Fitting an antibody to an ANTAR domain-containing protein

The site on this ANTAR domain-containing protein from Paeniglutamicibacter sulfureus poses a mixed chemical problem: leucines and aromatic rings lie among acidic and basic side chains, spread over helices and loops. A binder has to cover greasy surface while accommodating charges of both signs.

Target: MREALASRDVIGQAKGILVERYKLTAAEAFTLLAQASSRSNIKLVNVAGHLANTGNFPSPEPSSASV

Starting antibody Fv: VH: EVQLQQPGPVLVKPGASVRMSCKASGYTSTFDTTNWVKQSHGKSLEWIGIIIPVSGYTKYNQKFKGKATLTVDTSSSTAYMELNSLTSEDSAVYYCTRRYRPISPDEEEIYWGQGTSVTVSS VL: DVVLTQTPLSLPVNIGDQASISCKSTKSLVSSAGNNYLDWYLQKPGQSPQLLIYLASNRASGVPDRFSGSGSGTDFTLKISRVEAEDLGVYYCFQDLNPPTFGSGTKLEIK

Co-folded model of the target and the binder:
């Protein structure tokens, strides 16, 4: 169990969401984020930002907001 | 409504491998996970592992590392589990199950396939 | 690994009886945020498990209000206020902290 960081650290916020959603440790949540970043070819901070803002991983389909 | 479809019973020989499917239909959320669960006759349920399709992330019960391999084909909403080097101890019903919670509060939904019965005949 | 011990292992009842099933965990299932990560499942004969209770006390969608869950930390209870024929089967508690484990099961059956 992990808590979100107090600052606006977007990666910490995304990890906190994944810890709660998937019952992961913080380290496992980071691994998941890194794998999603690698698979989508989207920078880690942008995957985390999208997750923190919307609750969803970024869409793989091309859009003007992607990347 | 979400449906998890698994193949019917299979009979396999010792030493072989089996690959079983779990096809999700009626819902296409990228938040879904697939967990696999073993139920041997006369025993409780055992968690095998999880796969998270958006990243391909997998985590295995230590007991099943090297025995089970989890994969997913997101284009068909199908998860797969392969069991290798089968023995009579692998004879069981294998369930796929999906648990997710929308970001909005208060609902947690879980769905189970009907199970695939694997019989390893000597 | 976290061991979940259920009592009783077999629970014979008459239709209309109250039933009570205990689940004890070797490790606290409460998070720092106060959530109890303990679920209850029913497996009816010939069927896959179905979720009854999540987070110790919340009924899953479509589960009748005669089912209630309670407890915290390491001690949890499932109660059925009035048993019906459709309630027969094996009840499992389940925890999904690392790694997920199931209880030993409690068979609810007719006396």
């Amino acid at each position: 169990m992990r808590e979100a960081l107090a600052s606006r650290d977007v990666i910490g916020q995304a990890k906190g969401i994944l810890v709660e959603r998937y019952k992961l440790t913080a380290a496992e949540a980071f691994t998941l984020l890194a794998q999603a970043s690698s698979r989508s070819n989207i920078k880690l901070v942008n995957v985390a930002g999208h997750l923190a803002n919307t609750g969803n991983f970024p869409s793989p389909e091309p859009s003007s907001a992607s990347v | 409504e979400v449906q998890l479809q698994q193949p019917g019973p299979v009979l396999v020989k010792p030493g072989a491998s089996v690959r079983m499917s779990c096809k999700a239909s009626g819902y296409t959320s990228t938040f879904d996970t697939t967990n696999w669960v073993k139920q041997s006759h006369g025993k409780s349920l055992e968690w095998i592992g999880i796969i998270i399709p958006v990243s391909g992330y997998t985590k295995y019960n230590q007991k099943f590392k090297g025995k089970a391999t989890l994969t997913v084909d997101t284009s068909s909403s199908t998860a797969y589990m392969e069991l290798n080097s089968l023995t009579s101890e692998d004879s069981a019903v294998y369930y796929c199950t999906r648990r997710y919670r929308p970001i909005s509060p208060d609902e947690e939904e879980i769905y189970w396939g009907q199970g695939t019965s694997v019989t390893v005949s000597s | 690994d976290v061991v979940l011990t259920q009592t009783p292992l077999s629970l014979p009842v008459n239709i209309g009886d109250q039933a009570s099933i205990s689940c004890k965990s070797t490790k606290s299932l409460v998070s720092s945020a106060g959530n109890n990560y303990l679920d209850w499942y029913l497996q009816k004969p010939g069927q896959s498990p179905q979720l009854l209770i999540y987070l110790a006390s919340n009924r899953a969608s479509g589960v009748p209000d005669r089912f209630s869950g309670s407890g915290s930390g390491t001690d949890f209870t499932l109660k059925i206020s009035r048993v019906e024929a459709e309630d027969l089967g094996v009840y499992y508690c389940f925890q999904d902290l690392n790694p997920p484990t199931f209880g030993s099961g409690t068979k609810l059956e007719i006396k």

All structures and outcomes here are computed, and none comes from experiment. H: and L: mark the antibody's heavy and light chains, each numbered sequentially, and unprefixed residues belong to the target. Each design is built on and compared with the baseline, the best design so far.

Q: What does H:S55->Y do in CDR-H2?

A: It underperforms in silico. The serine nestles against L32, Q35 and A36, whereas the tyrosine design yields no reliable binding mode. The ring is probably too large to sit so near the helix.

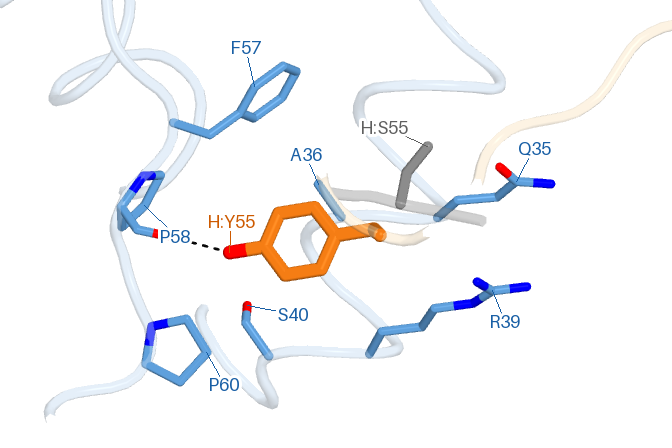
H:S55->Y near target Q35, A36 and R39, with the old side chain gray, the new one orange and target residues blue. Each close-up shows one of several predicted models, with close polar atoms joined by dashes; the description keeps to bonds found in a majority of the models.

Q: How does H:V54->D + L:S32->W fare?

A: The calculation strongly disfavors it. H:V54 rests on target F57, L:S32 has no stable contact, and the altered antibody cannot be placed with confidence. Trading a hydrophobic contact for a charge may be costly, but the bulky tryptophan could also be responsible.

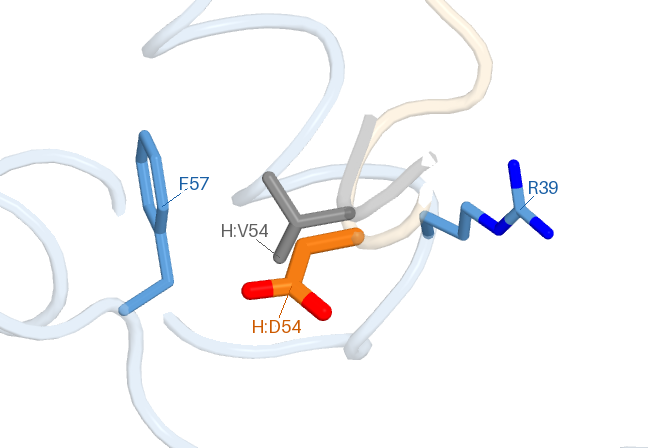
H:V54->D with target R39 and F57.

Q: What follows from H:T33->S + H:P53->S?

A: Predicted binding is essentially unchanged, and the baseline stays. H:S33 still lies against Y22, suggesting that threonine's methyl group is dispensable here. At H:53, a backbone hydrogen bond to R39 fades to a glancing contact.

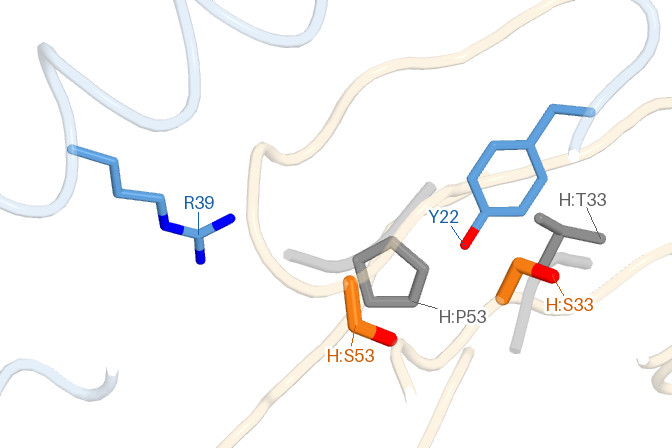
H:T33->S + H:P53->S with target Y22 and R39.

Q: What is the effect of L:N98->Y in CDR-L3?

A: The design is predicted to bind more weakly. The asparagine only grazes E28, and with tyrosine the binding mode becomes uncertain. Crowding is possible, though the contacts do not establish it.

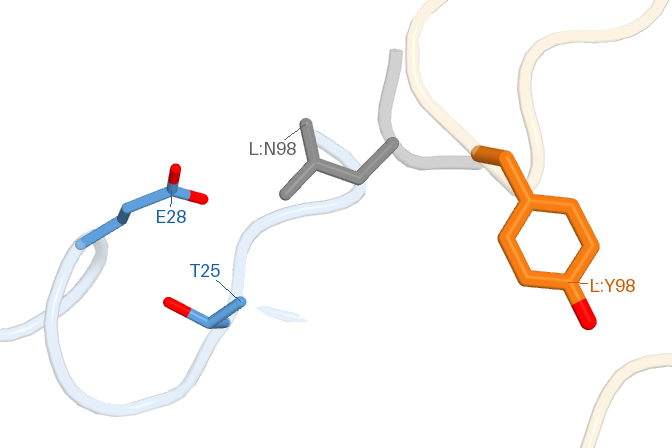
L:N98->Y with target T25 and E28.

Q: How does H:G56->E + L:N35->R compare?

A: It outperforms the baseline in silico and takes its place. Both original residues hardly reach the target. Now H:E56 lies along R39 and forms a salt bridge with it, while L:R35 pairs with E20. Nearby, H:S55 gains a backbone hydrogen bond to Q35 as H:P53 loses its bond to R39. Charge complementarity is the likely benefit, though this design cannot divide the credit.

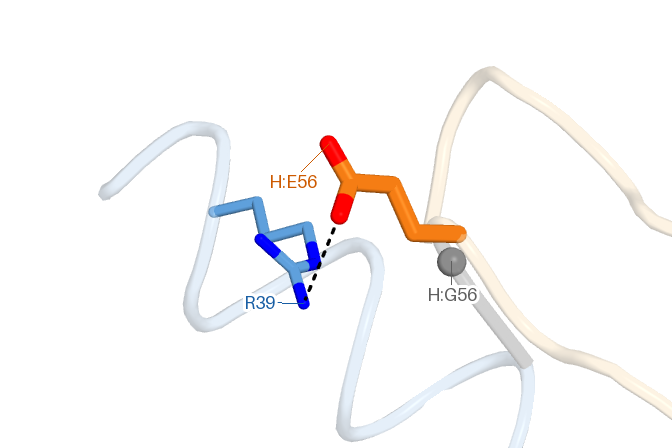
H:G56->E with target R39.

Q: What happens with H:D32->R + L:Y37->F?

A: Predicted binding is much weaker. L:Y37 hydrogen-bonds to E20 and leans on K23, while H:D32 has no steady partner at this stage. The new design has no dependable placement. Phenylalanine lacks the hydroxyl for E20, and arginine adds positive charge near a site with several basic residues, so either could hurt.

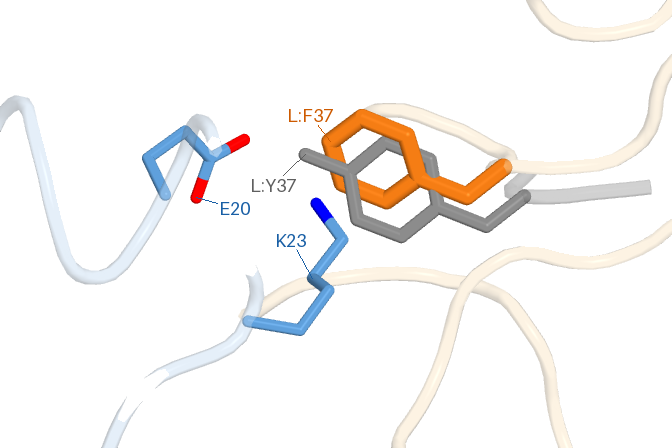
L:Y37->F with target E20 and K23.

Q: What comes of H:I52->P + L:D96->G?

A: It underperforms by a wide margin in silico. H:I52 covers Y22 and L32, and L:D96 forms a salt bridge with K23. Without them, no credible complex emerges. Glycine removes the charge and proline may distort CDR-H2, but their effects cannot be separated.

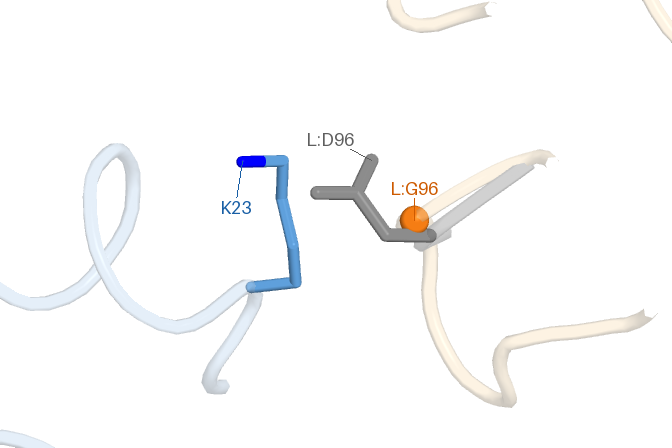
L:D96->G with target K23, the variant overlaid on the earlier design's pose.

Q: Where does H:E56->G + H:P102->G lead?

A: The calculation disfavors it. The R39 salt bridge disappears, and the backbone hydrogen bond reverts from H:S55 with Q35 to H:P53 with R39. H:102 has no steady contact in either form. This supports a role for H:E56, although a more flexible CDR-H3 could also contribute.

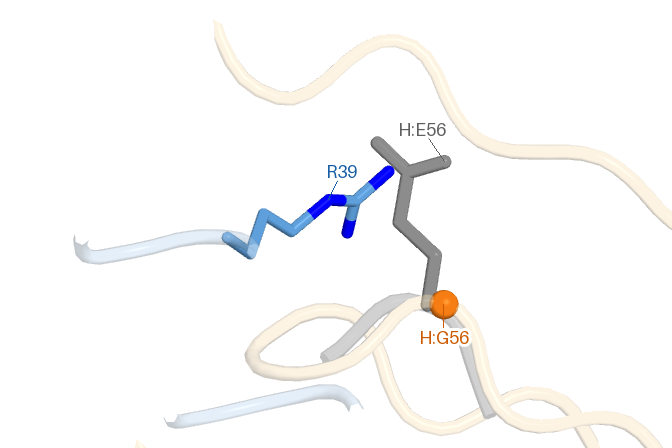
H:E56->G with target R39.

Q: What does H:T28->S do in CDR-H1?

A: It is predicted to bind more weakly. Neither residue holds a contact with the target, yet H:S55 loses its backbone hydrogen bond to Q35. Any effect seems indirect, and local contacts do not explain it.

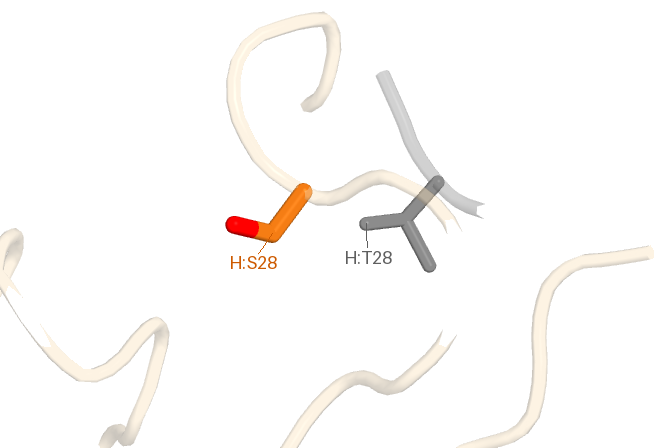
H:T28->S, with the old binder overlaid on the new pose and no target residue close enough to draw.

Q: How does H:S55->A fare?

A: The calculation favors it, making it the new baseline. Alanine keeps the backbone hydrogen bond to Q35 and stays against Q35 and A36, although it no longer meets L32 and H:Y57 leaves Q35. Given the tyrosine result, this spot appears to suit a small side chain, with no need for a hydroxyl.

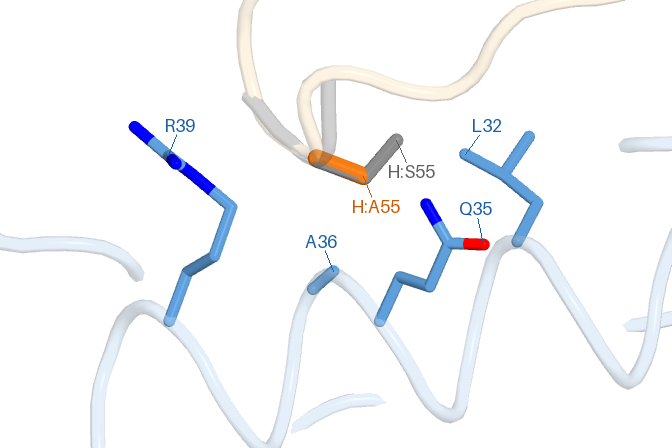
H:S55->A with target L32, Q35, A36 and R39.

Q: What results from H:I52->F + H:Y57->Q?

A: This pair underperforms in silico. H:F52 still covers Y22 and L32, but H:Q57 meets E28 instead of T31 and L32. The antibody shifts: H:I50 reaches Y22 and L:D96 pairs with R21, while H:T33 leaves Y22 and H:A55 loses its Q35 bond and A36 contact. Extra bulk at H:52 or the missing ring at H:57 may unseat the loop.

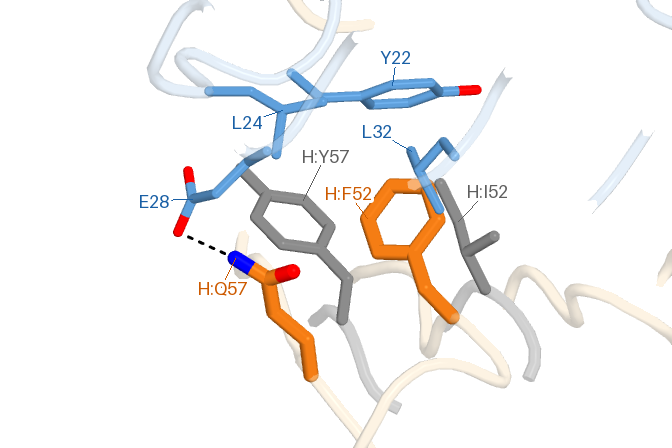
H:I52->F + H:Y57->Q with target Y22, L24, E28 and L32, the old binder overlaid on the new pose.

Q: What is the effect of H:F31->W + H:Y57->F?

A: The design is predicted to bind more tightly and becomes the baseline. H:F57 keeps tyrosine's contacts with T31 and L32 and adds L24, plausibly because a ring without a hydroxyl settles better on this largely nonpolar patch. H:31 has no steady contact before or after, but an indirect contribution remains possible.

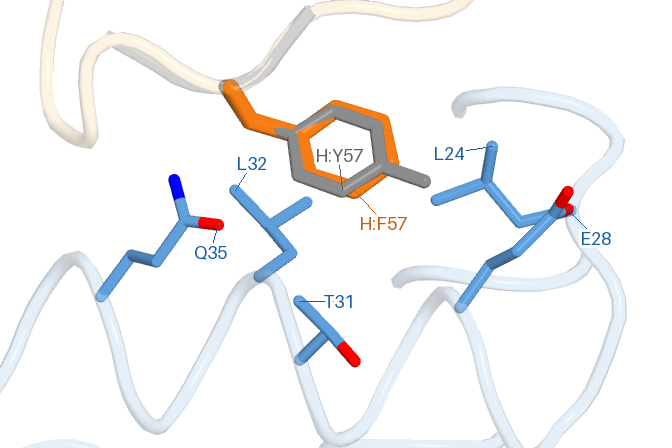
H:Y57->F with target L24, E28, T31, L32 and Q35.

Q: How does H:T30->N + H:F57->Y compare?

A: It is heavily disfavored by the calculation. H:Y57 gives up L24. Unlike the threonine, H:N30 reaches target F57 and hydrogen-bonds to its backbone. The antibody moves, bringing H:W31 onto R21, Y22 and L51 while H:D32 loses the hydrogen bond and packing it has by now acquired with Y22. The added contacts apparently do not compensate, and neither replacement can be blamed alone.

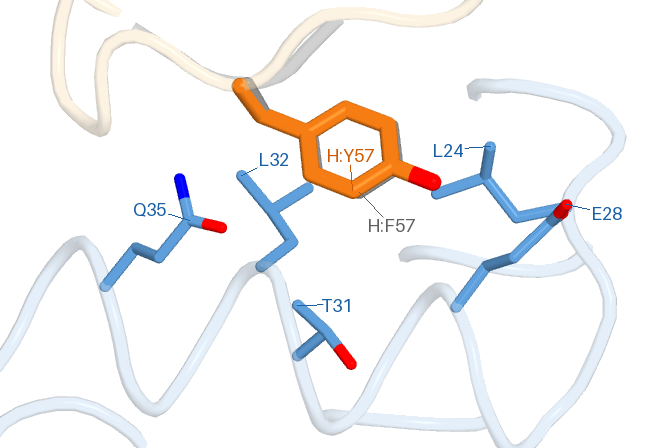
H:F57->Y with target L24, E28, T31, L32 and Q35.

Q: What follows from H:W31->V + L:A33->I?

A: Predicted binding weakens. L:I33 presses on E20, which alanine only brushes, and L:R35 regains an E20 salt bridge absent from the current baseline. H:V31, like the tryptophan, has no steady contact, but H:R101 comes away from R21. Tryptophan may help shape the heavy-chain loops, or isoleucine may be a poor neighbor for a carboxylate.

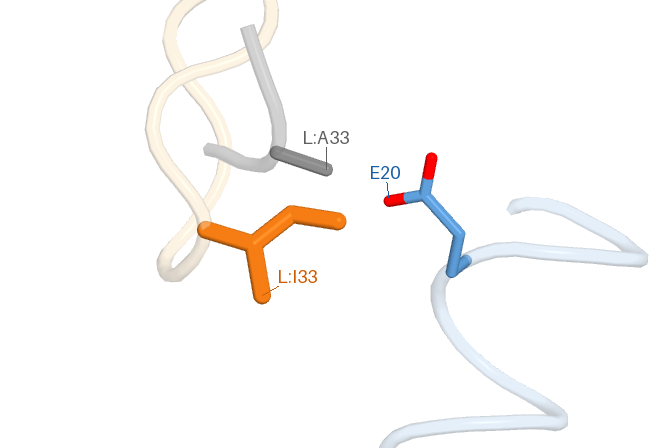
L:A33->I with target E20.

Q: What happens with H:W31->V + L:Y37->I?

A: The design is predicted to bind far more weakly. L:I37 loses tyrosine's hydrogen bond and packing with E20 and scarcely reaches K23, while H:V31 skims Y22 and N56. H:D32 leaves Y22 and H:I52 leaves L32, though H:A55 gains a backbone bond to R39. The drop exceeds that of the other H:V31 design, which suggests, without isolating it, that L:Y37 matters.

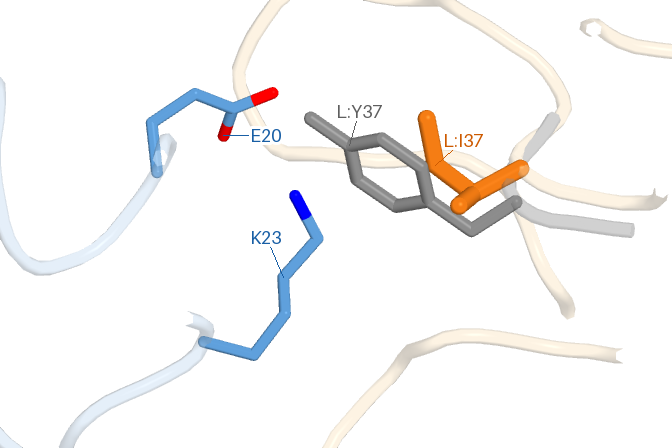
L:Y37->I with target E20 and K23.

Q: What comes of H:T33->S + L:D96->E?

A: It underperforms in silico. H:S33 stays on Y22, but L:E96 touches K23 without aspartate's salt bridge. The antibody shifts, and H:R101 bonds to the E20 backbone while approaching the like charge of K23. H:A55 trades its Q35 bond for one to R39, and the hydrogen bond from H:D32 to Y22 and the packing of H:E56 on R39 are lost. Since H:S33 was tolerated in an earlier pairing, the longer acid is the likelier cause.

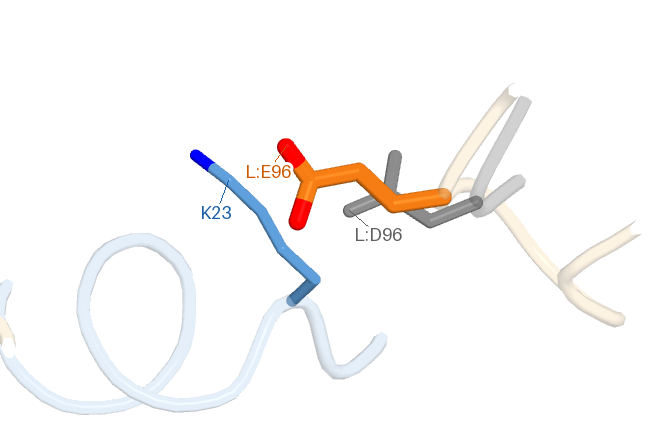
L:D96->E with target K23, the old binder overlaid on the new pose.

The best design overall carries H:G56->E + L:N35->R + H:S55->A + H:F31->W + H:Y57->F. It is predicted to bind far more tightly than the starting antibody, with a confidently modelled interface.

Final sequence: VH: EVQLQQPGPVLVKPGASVRMSCKASGYTSTWDTTNWVKQSHGKSLEWIGIIIPVAEFTKYNQKFKGKATLTVDTSSSTAYMELNSLTSEDSAVYYCTRRYRPISPDEEEIYWGQGTSVTVSS VL: DVVLTQTPLSLPVNIGDQASISCKSTKSLVSSAGRNYLDWYLQKPGQSPQLLIYLASNRASGVPDRFSGSGSGTDFTLKISRVEAEDLGVYYCFQDLNPPTFGSGTKLEIK

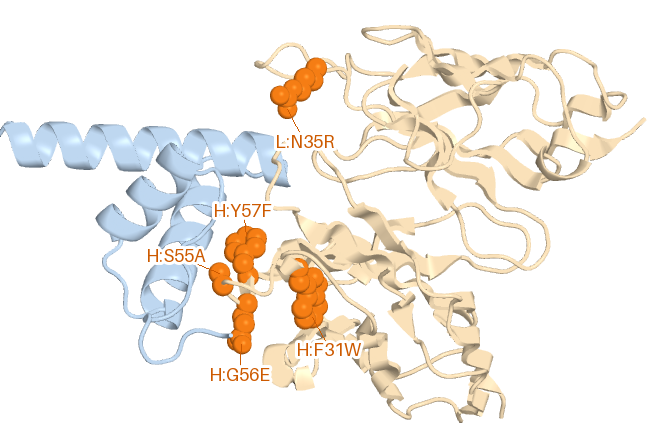
The final complex, with the target pale blue, the binder pale orange and side chains that differ from the start as orange spheres.

The predictions favor a hydrophobic core supplied by CDR-H2: isoleucine at H:52 on Y22 and L32, valine at H:54 on target F57, and phenylalanine at H:57 on L24, T31 and L32. A small alanine at H:55 fits against Q35 and A36 while its backbone bonds to Q35.

Around this core, they favor matched charges: H:E56 for R39, H:K59 for E28 and the short acid L:D96 for K23. L:Y37 and H:D32 provide hydrogen bonds to E20 and Y22, respectively, with H:T33 also against Y22. In CDR-H3, H:R99 bonds to the R21 backbone and H:R101 to N56 and the G55 backbone, though neither arginine was varied. L:R35 and H:W31 accompany predicted gains but hold no steady contact in the final model.

The calculations argue against tyrosine at H:55 or L:98 and serine at H:28. From paired replacements, they also caution against losing the ring at H:57, removing the L:37 hydroxyl, changing the L:96 acid, or accepting new contacts that pull the antibody out of position.